# A minibinder against a Pseudomonas HEAT repeat domain-containing protein

Our target was a HEAT repeat domain-containing protein from Pseudomonas: MNHEQQDLIIDLVSKKTSKERLVEIFFGGEIPDGYLRRELEVALEIKDSDNVECLLIFGSVFGIAQDCADILCRLLIQDWHTSHENIARELKVFKYPGAVDYLFKAALIHHQYIASDYALGVKCIYALYEIGTDDAREKLQLLMEVDVPEMSELAVRLLNSMKK

We started from this minibinder: MSFYDKIKEDYLEEIIKAARRIRKQGYDDKRFMLKLYSAVANILDDNGVPASNHDIFEIARKVKDIVDKEEEDDQ

The predicted pose of the binder on its target:
């Protein structure tokens, strides 16, 4: 997504343009199959933080297909962008079991652009809870041990609600 | 009743704090709006508040106006 296209994403969410007009300008027709996944993959390869941000907003408006789940996981653990909480939120919605190891790793990473030590970790814990697999429960058990009360106490509370 | 009116008492202060922090990072207005849109979405999601894209942007737009006015009053 080039700078002109990024500006148009802002116009879309401010209602200065329509979904139909944006799609016509971007593609001359309809959204190509797999567009978002391919663009996220390119953004990962070249470490394009601004494109990750704009692509996630594009996806929030037009839908994020399940085929993006693996690329979102790979982006979740990168250190060069500012979209980690947005990605964790989307993986929570997907309830994608393949995200469990990535969410666990991301929960333990602090990023300087995030003011709190736990905001991303808390989102990752909620996403693990929503996935709800045995592997996710095992990661929640490990997260009960972290030295950050906002995370450890949440992991305890959610794990207790999963007992059966 | 507008979506803004529904959330302003419970969440607006947290959103304004996020907006002030984003503004201090020196983004231009377009990047500020993208960052603020994301912050609103994440704050509402953290609190289990369902919101459409339009609702999220409406909050972001009103909060930008508040922060812009604060900066004018401080000059």
């Amino acid at each position: 997504m080039n700078h002109e296209q990024q500006d148009l994403i802002i116009d879309l969410v401010s209602k200065k343009t329509s979904k139909e007009r944006l799609v016509e300008i971007f593609f001359g027709g309809e959204i190509p199959d797999g567009y978002l996944r391919r663009e996220l993959e390119v953004a990962l390869e070249i470490k394009d933080s601004d494109n990750v941000e704009c692509l996630l907003i594009f996806g929030s408006v037009f839908g994020i297909a399940q085929d993006c789940a693996d690329i979102l996981c790979r982006l979740l653990i990168q250190d060069w962008h500012t979209s980690h909480e947005n990605i964790a939120r989307e993986l929570k919605v997907f309830k994608y079991p393949g995200a469990v190891d990535y969410l666990f790793k991301a929960a333990l990473i602090h990023h300087q652009y995030i003011a709190s030590d736990y905001a991303l970790g808390v989102k990752c814990i909620y996403a693990l809870y929503e996935i709800g697999t045995d592997d996710a429960r095992e990661k929640l058990q490990l997260l009960m041990e972290v030295d950050v009360p906002e995370m450890s106490e949440l992991a305890v509370r959610l794990l207790n609600s999963m007992k059966k | 009743m507008s979506f803004y009116d529904k959330i302003k008492e419970d969440y607006l202060e947290e959103i304004i704090k996020a907006a002030r922090r984003i503004r201090k990072q020196g983004y231009d207005d377009k990047r500020f709006m993208l960052k603020l849109y994301s912050a609103v979405a994440n704050i509402l999601d953290d609190n289990g508040v369902p919101a459409s894209n339009h609702d999220i942007f409406e909050i972001a737009r009103k909060v930008k106006d508040i922060v812009d006015k604060e900066e004018e009053d401080d000059q």

Every structure and binding effect you will meet here was computed, not measured.

## Along binder helix 2

Once we made R31H, the binder was predicted to grip about as tightly as the starting design, which remained our reference. In helix 2, Arg31 had formed salt bridges with the target's Asp50 and Glu53 and a hydrogen bond with Gln6. Histidine only hydrogen-bonded to Asp50, which apparently sufficed.

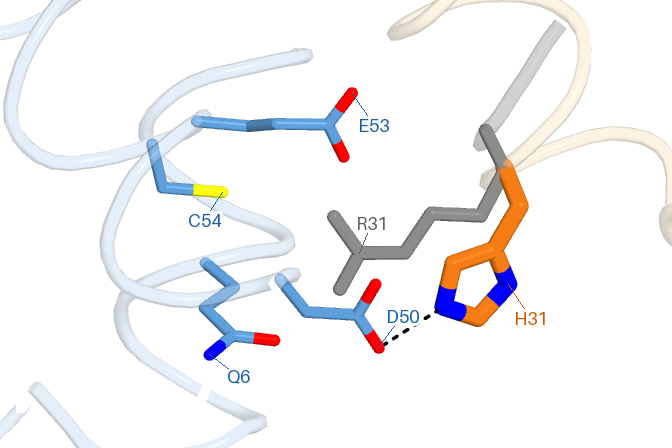
R31H near the target's Gln6, Asp50 and Glu53, with the old side chain gray, the new one orange and target residues blue. Each close-up shows one of several predicted models, with close polar atoms joined by dashes; the text follows the consensus of the predictions, so the two can differ.

The predicted effect of R31I with Y37L was detrimental. Isoleucine rested against the target's Asp50 but could offer it no polar bond. Also in helix 2, Tyr37 had covered the target's Val13 and Ile57, whereas leucine just grazed Val13. Either swap could have been responsible.

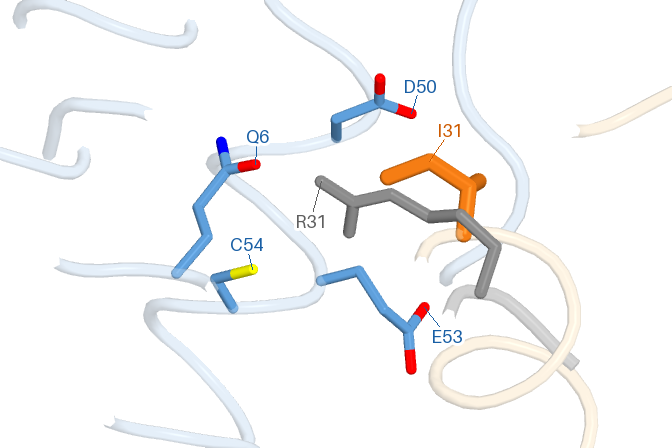
R31I beside the target's Gln6, Asp50 and Glu53.

Introduced together, R21K and N42D produced a large loss in modelled binding. In helix 1, position 21 traded contact with the target's Ala115 for a hydrogen bond to its Gln112 backbone. In helix 2, Asn42 had hydrogen-bonded to the target's Asn86 and Arg89. Aspartate made salt bridges with Arg89 and Lys123, but lost the Asn86 bond and put negative charge beside Glu85. That may have hurt, though this mutant could not separate the swaps.

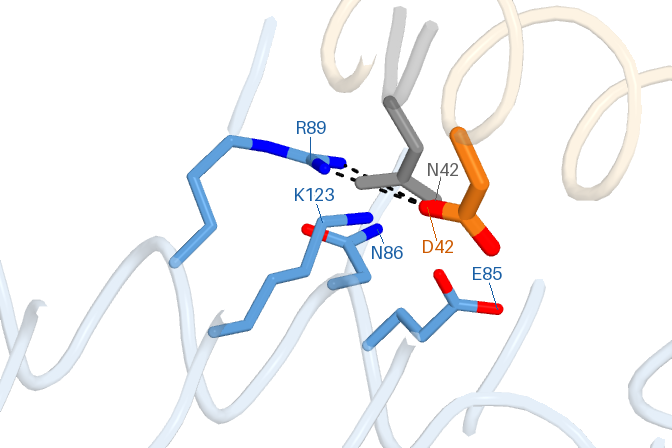
N42D among the target's Glu85, Asn86, Arg89 and Lys123.

## Helix 3 and the target's Val61

For N53W, predicted binding was higher, and this mutant became the reference. In helix 3, Asn53 had touched only the target's Val61; tryptophan also reached Lys19 and Ser60. The binder's Phe57, meanwhile, picked up the target's Leu12 and Ile57. The broad ring probably buried surface that asparagine had left open.

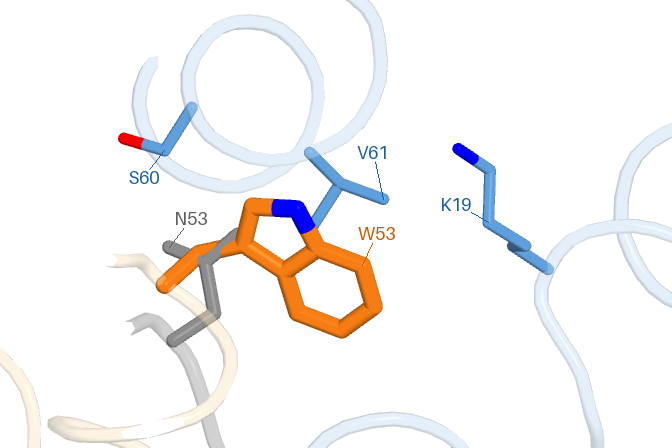
N53W with the target's Lys19, Ser60 and Val61.

With W53F, the binder was expected to hold on more loosely than the reference. Phenylalanine met the target's Leu12, Val13 and Val61 but missed Lys19 and Ser60, and the binder's Tyr37 lost a hydrogen bond to Ser60. Tryptophan's reach seemed to matter, beyond simply being aromatic, so we kept it.

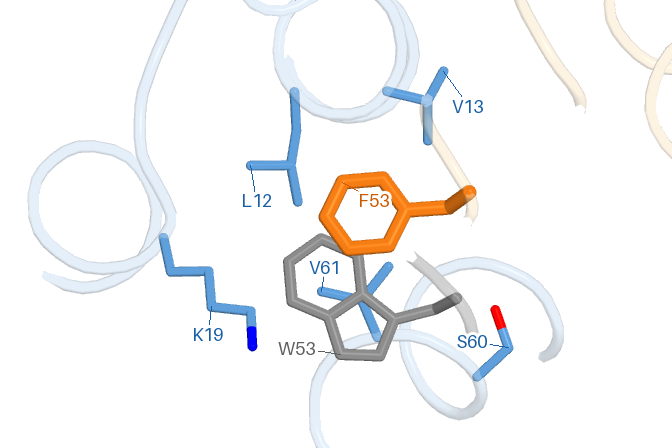
W53F with the target's Leu12, Val13, Lys19, Ser60 and Val61.

## Around the target's Asn86 and Arg89

The computed effect of N42R was severely detrimental. The mutant could not be placed reliably on the target, so we had no new contacts to read. Perhaps a long, positive side chain could not replace asparagine's compact hydrogen bonding so close to the target's Arg89 and Lys123.

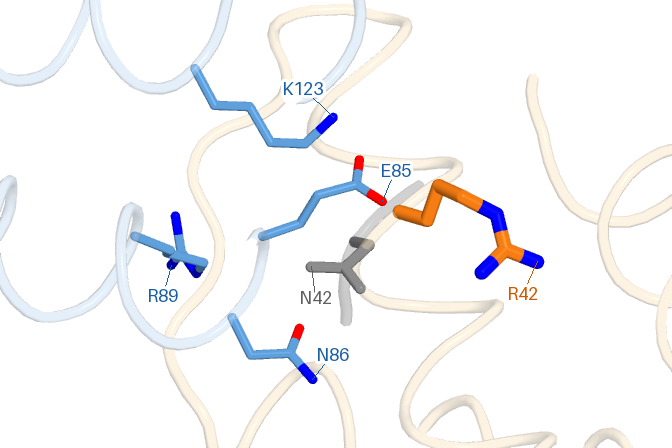
N42R at the site of the target's Glu85, Asn86, Arg89 and Lys123.

Put into the reference, A41E produced a steep drop in predicted binding. In helix 2, Ala41 had only brushed the target's Arg89, and glutamate formed a salt bridge with it. That hardly explained a loss. Elsewhere, though, the binder's Trp53 and Phe57 let go of the target's Ser60 and Leu12, respectively, hinting at a disturbed fit.

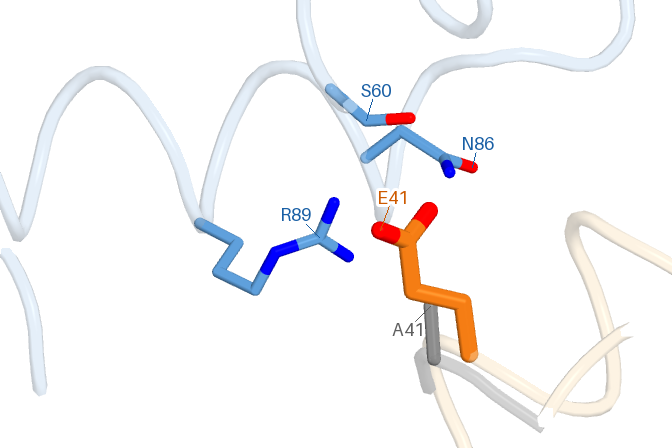
A41E near the target's Ser60, Asn86 and Arg89.

## Facing the target's Ile10

For L34A, modelled binding was higher, and we carried this swap forward alongside N53W. In helix 2, Leu34 had lain against the target's Ile10 and Cys54. Alanine touched Ile10 and Glu53, and the binder's Lys30 gained a salt bridge with the target's Asp11. Why would less side chain help? Possibly it let the helix settle more comfortably.

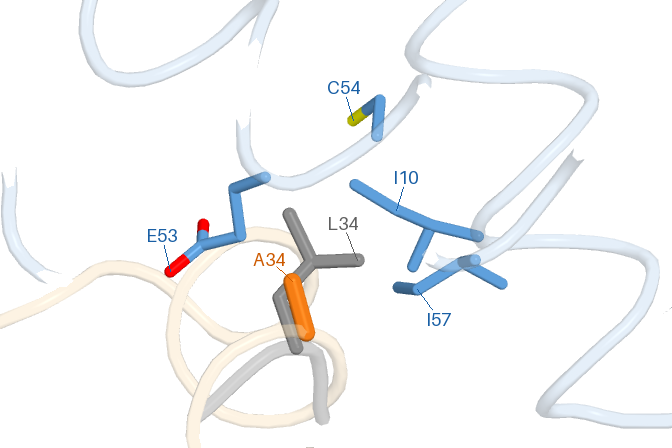
L34A among the target's Ile10, Glu53, Cys54 and Ile57.

Once K30F was made, the predicted grip was looser than the reference's. Phenylalanine kept lysine's contact with the target's Ile10 but gave up Asp7 and the Asp11 salt bridge. This acidic edge seemed better served by lysine, whose chain could lie along Ile10 while its tip supplied a charge.

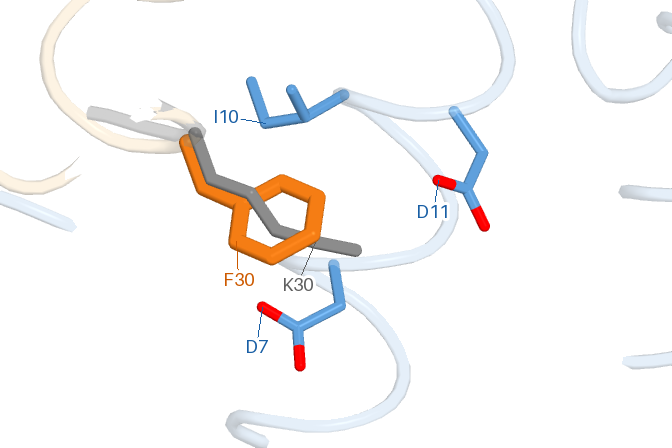
K30F beside the target's Asp7, Ile10 and Asp11.

## The target's Arg89 and Lys92

The effect of D45H on computed binding was unfavorable. Late in helix 2, Asp45 had leaned on the target's Arg89 and formed a salt bridge with Lys92. Histidine kept only the Arg89 contact, suggesting that this basic patch preferred a negative partner at position 45.

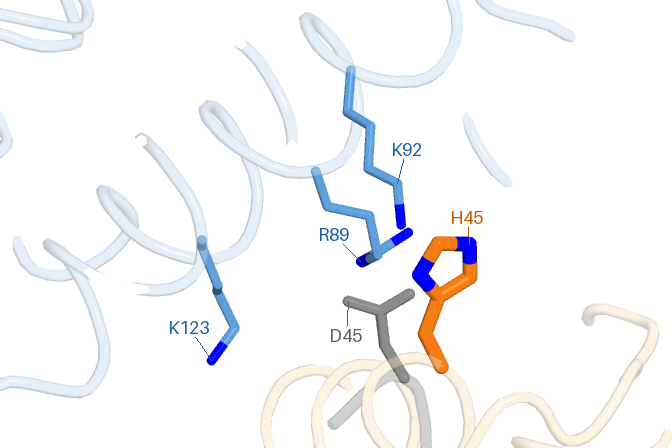
D45H near the target's Arg89, Lys92 and Lys123.

Introduced into the reference, A41Q produced no net change in predicted binding, and alanine stayed. Glutamine lay against the target's Arg89 and hydrogen-bonded to Ser60 and Asn86, but the binder's Asn42 lost its bond to Arg89, so gains and losses may have cancelled. Since glutamine is about glutamate's size, the trouble with A41E was probably charge.

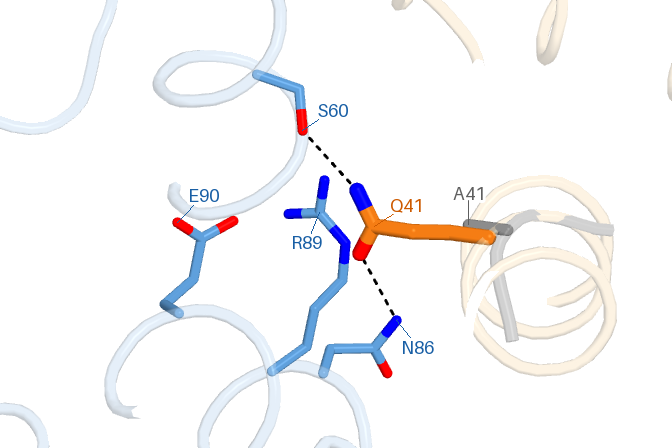
A41Q with the target's Ser60, Asn86, Arg89 and Glu90.

## The patch around the target's Val13

For Y37H, predicted binding was much lower. Tyr37 had rested on the target's Ile57 and hydrogen-bonded to Ser60, while histidine touched only Val13. The binder's Trp53 and Phe57 lost contacts too. The smaller, more polar ring likely left this largely hydrophobic patch poorly filled.

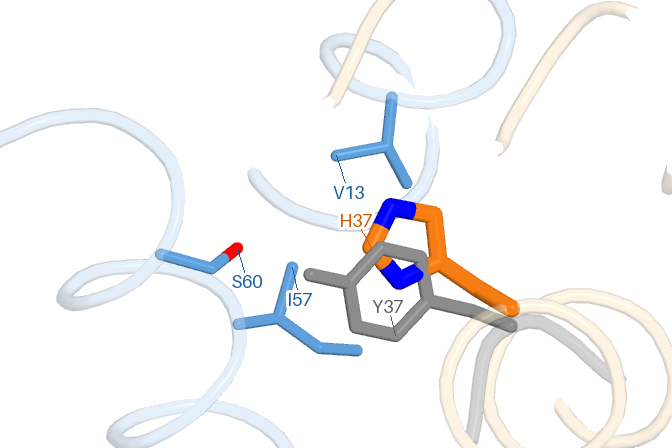
Y37H with the target's Val13, Ile57 and Ser60.

With F57Y, the binder was modelled to grip about as tightly as the reference, which we retained. In helix 3, Phe57 had nestled among the target's Leu12, Val13, Ile57 and Val61; tyrosine lay along Val13, Ser14 and Lys15 instead. The binder's Arg31 also switched its salt bridges from the target's Asp50 and Glu53 to Asp7. Phenylalanine's particular contacts appeared dispensable.

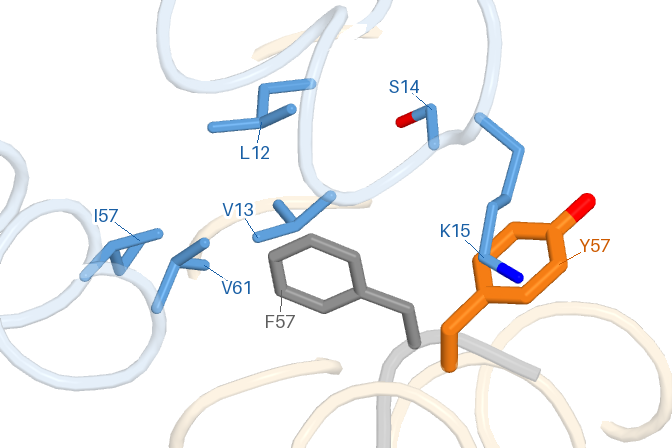
F57Y among the target's Leu12, Val13, Ser14, Lys15, Ile57 and Val61.

The predicted effect of F57W was strongly detrimental. Tryptophan touched the same target residues as tyrosine had, and the binder's Arg31 shifted similarly, so the contacts did not explain the gap. The larger ring may simply have been too bulky here.

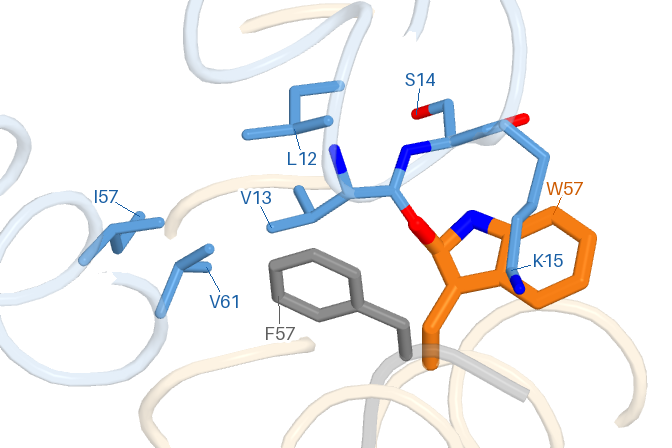
F57W among the target's Leu12, Val13, Ser14, Lys15, Ile57 and Val61.

## The target's Asp50 and Glu85

Introduced alone, R31I produced a loss in computed binding. Isoleucine again touched the target's Asp50 without arginine's bonds to Gln6, Asp50 and Glu53, and the binder's Lys30 lost its salt bridge to Asp11. Recall that histidine was tolerated: this position seemed to need a polar partner for the target's acids, though not necessarily a full charge.

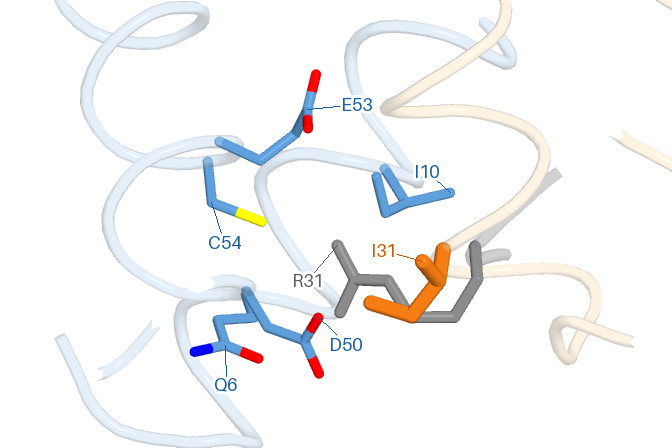
R31I with the target's Gln6, Ile10, Asp50 and Glu53.

For N42W, modelled binding was far lower. Tryptophan still touched the target's Glu85 and Lys123, but asparagine's hydrogen bonds to Asn86 and Arg89 vanished, as did the bond from the binder's Ser38 to Asn86. Together with the aspartate and arginine mutants, this pointed to a site suited to a small, neutral amide.

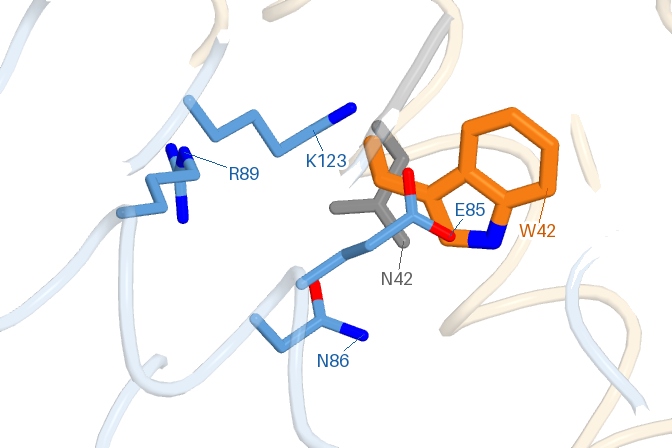
N42W among the target's Glu85, Asn86, Arg89 and Lys123.

## From the target's Lys15 to Asn86

Once F57A and R61M were made together, the binder was predicted to grip more tightly, and this mutant became the reference. Of phenylalanine's target contacts, alanine kept only Val13, while the binder's Tyr37 gained Val13 and Trp53 gained Leu12. Further along helix 3, Arg61 had hydrogen-bonded to the target's Val13 backbone but held its positive charge near Lys15. Methionine lost that bond and kept the Ser14 and Lys15 contacts without the charge. Less crowding or less repulsion could have helped; neither swap was tried alone.

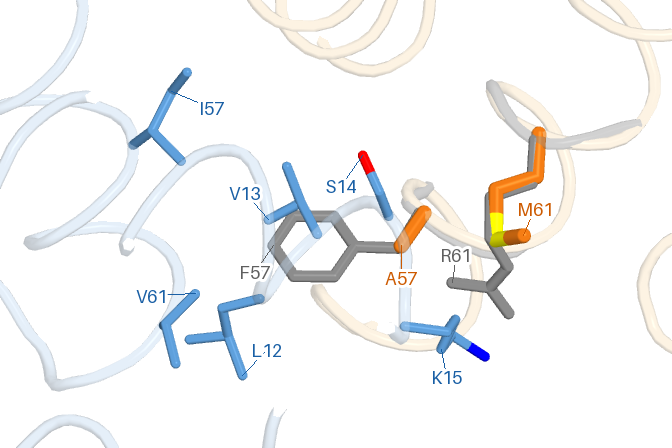
F57A and R61M beside the target's Leu12, Val13, Ser14 and Lys15.

The combined effect of Y37V and S38V on predicted binding was detrimental. Val37 kept the target's Val13 but lost tyrosine's Ile57 contact and Ser60 hydrogen bond. Val38 touched the target's Ile57 and Asn86 but could not replace serine's hydrogen bond to Asn86, and the binder's Asn42 lost its Asn86 bond as well. The missing hydroxyls were plausible causes, though we could not divide the blame.

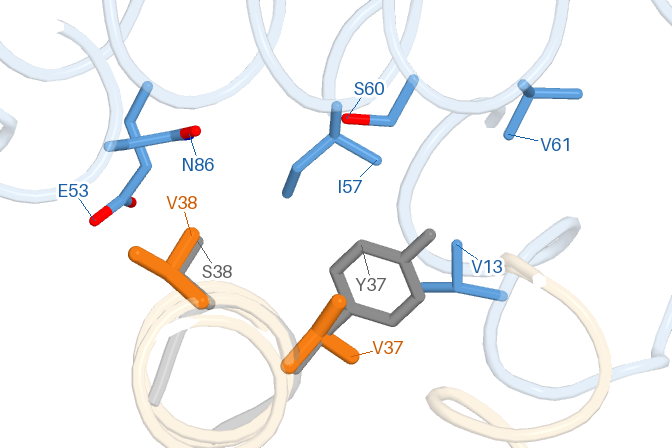
Y37V and S38V with the target's Val13, Ile57, Ser60 and Asn86.

## What this target wants

The best design carried L34A, N53W, F57A and R61M, and was predicted to bind far better than the start: MSFYDKIKEDYLEEIIKAARRIRKQGYDDKRFMAKLYSAVANILDDNGVPASWHDIAEIAMKVKDIVDKEEEDDQ

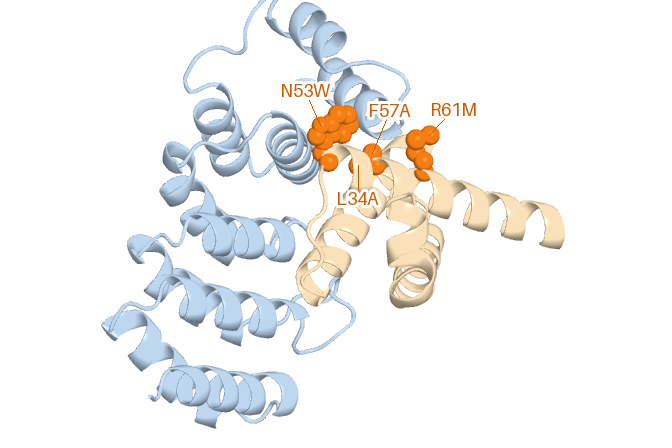
The final complex, with the target pale blue, the binder pale orange and side chains that differ from the start as orange spheres.

So what did the predictions favor? On the target's hydrophobic patch around Val13, Ile57 and Val61, they favored the large aromatics Tyr37 and Trp53 from the binder. Bulk was not welcome everywhere: alanine beat leucine at binder position 34, and Ala57 with uncharged Met61 did well as a pair.

Around that patch, they favored matched polar chemistry: the binder's Lys30 facing the target's Asp7 and Asp11, arginine or histidine at 31 facing Asp50, and Asp45 facing Lys92. The binder's Asn42, bonded to the target's Asn86 and Arg89, had no successful replacement, and Ser38 supported the same network.

They argued against hydrophobic swaps at binder positions 30 and 31, smaller side chains at 37 and 53, glutamate at 41, bulky or charged residues at 42, loss of the acid at 45, and tryptophan at 57.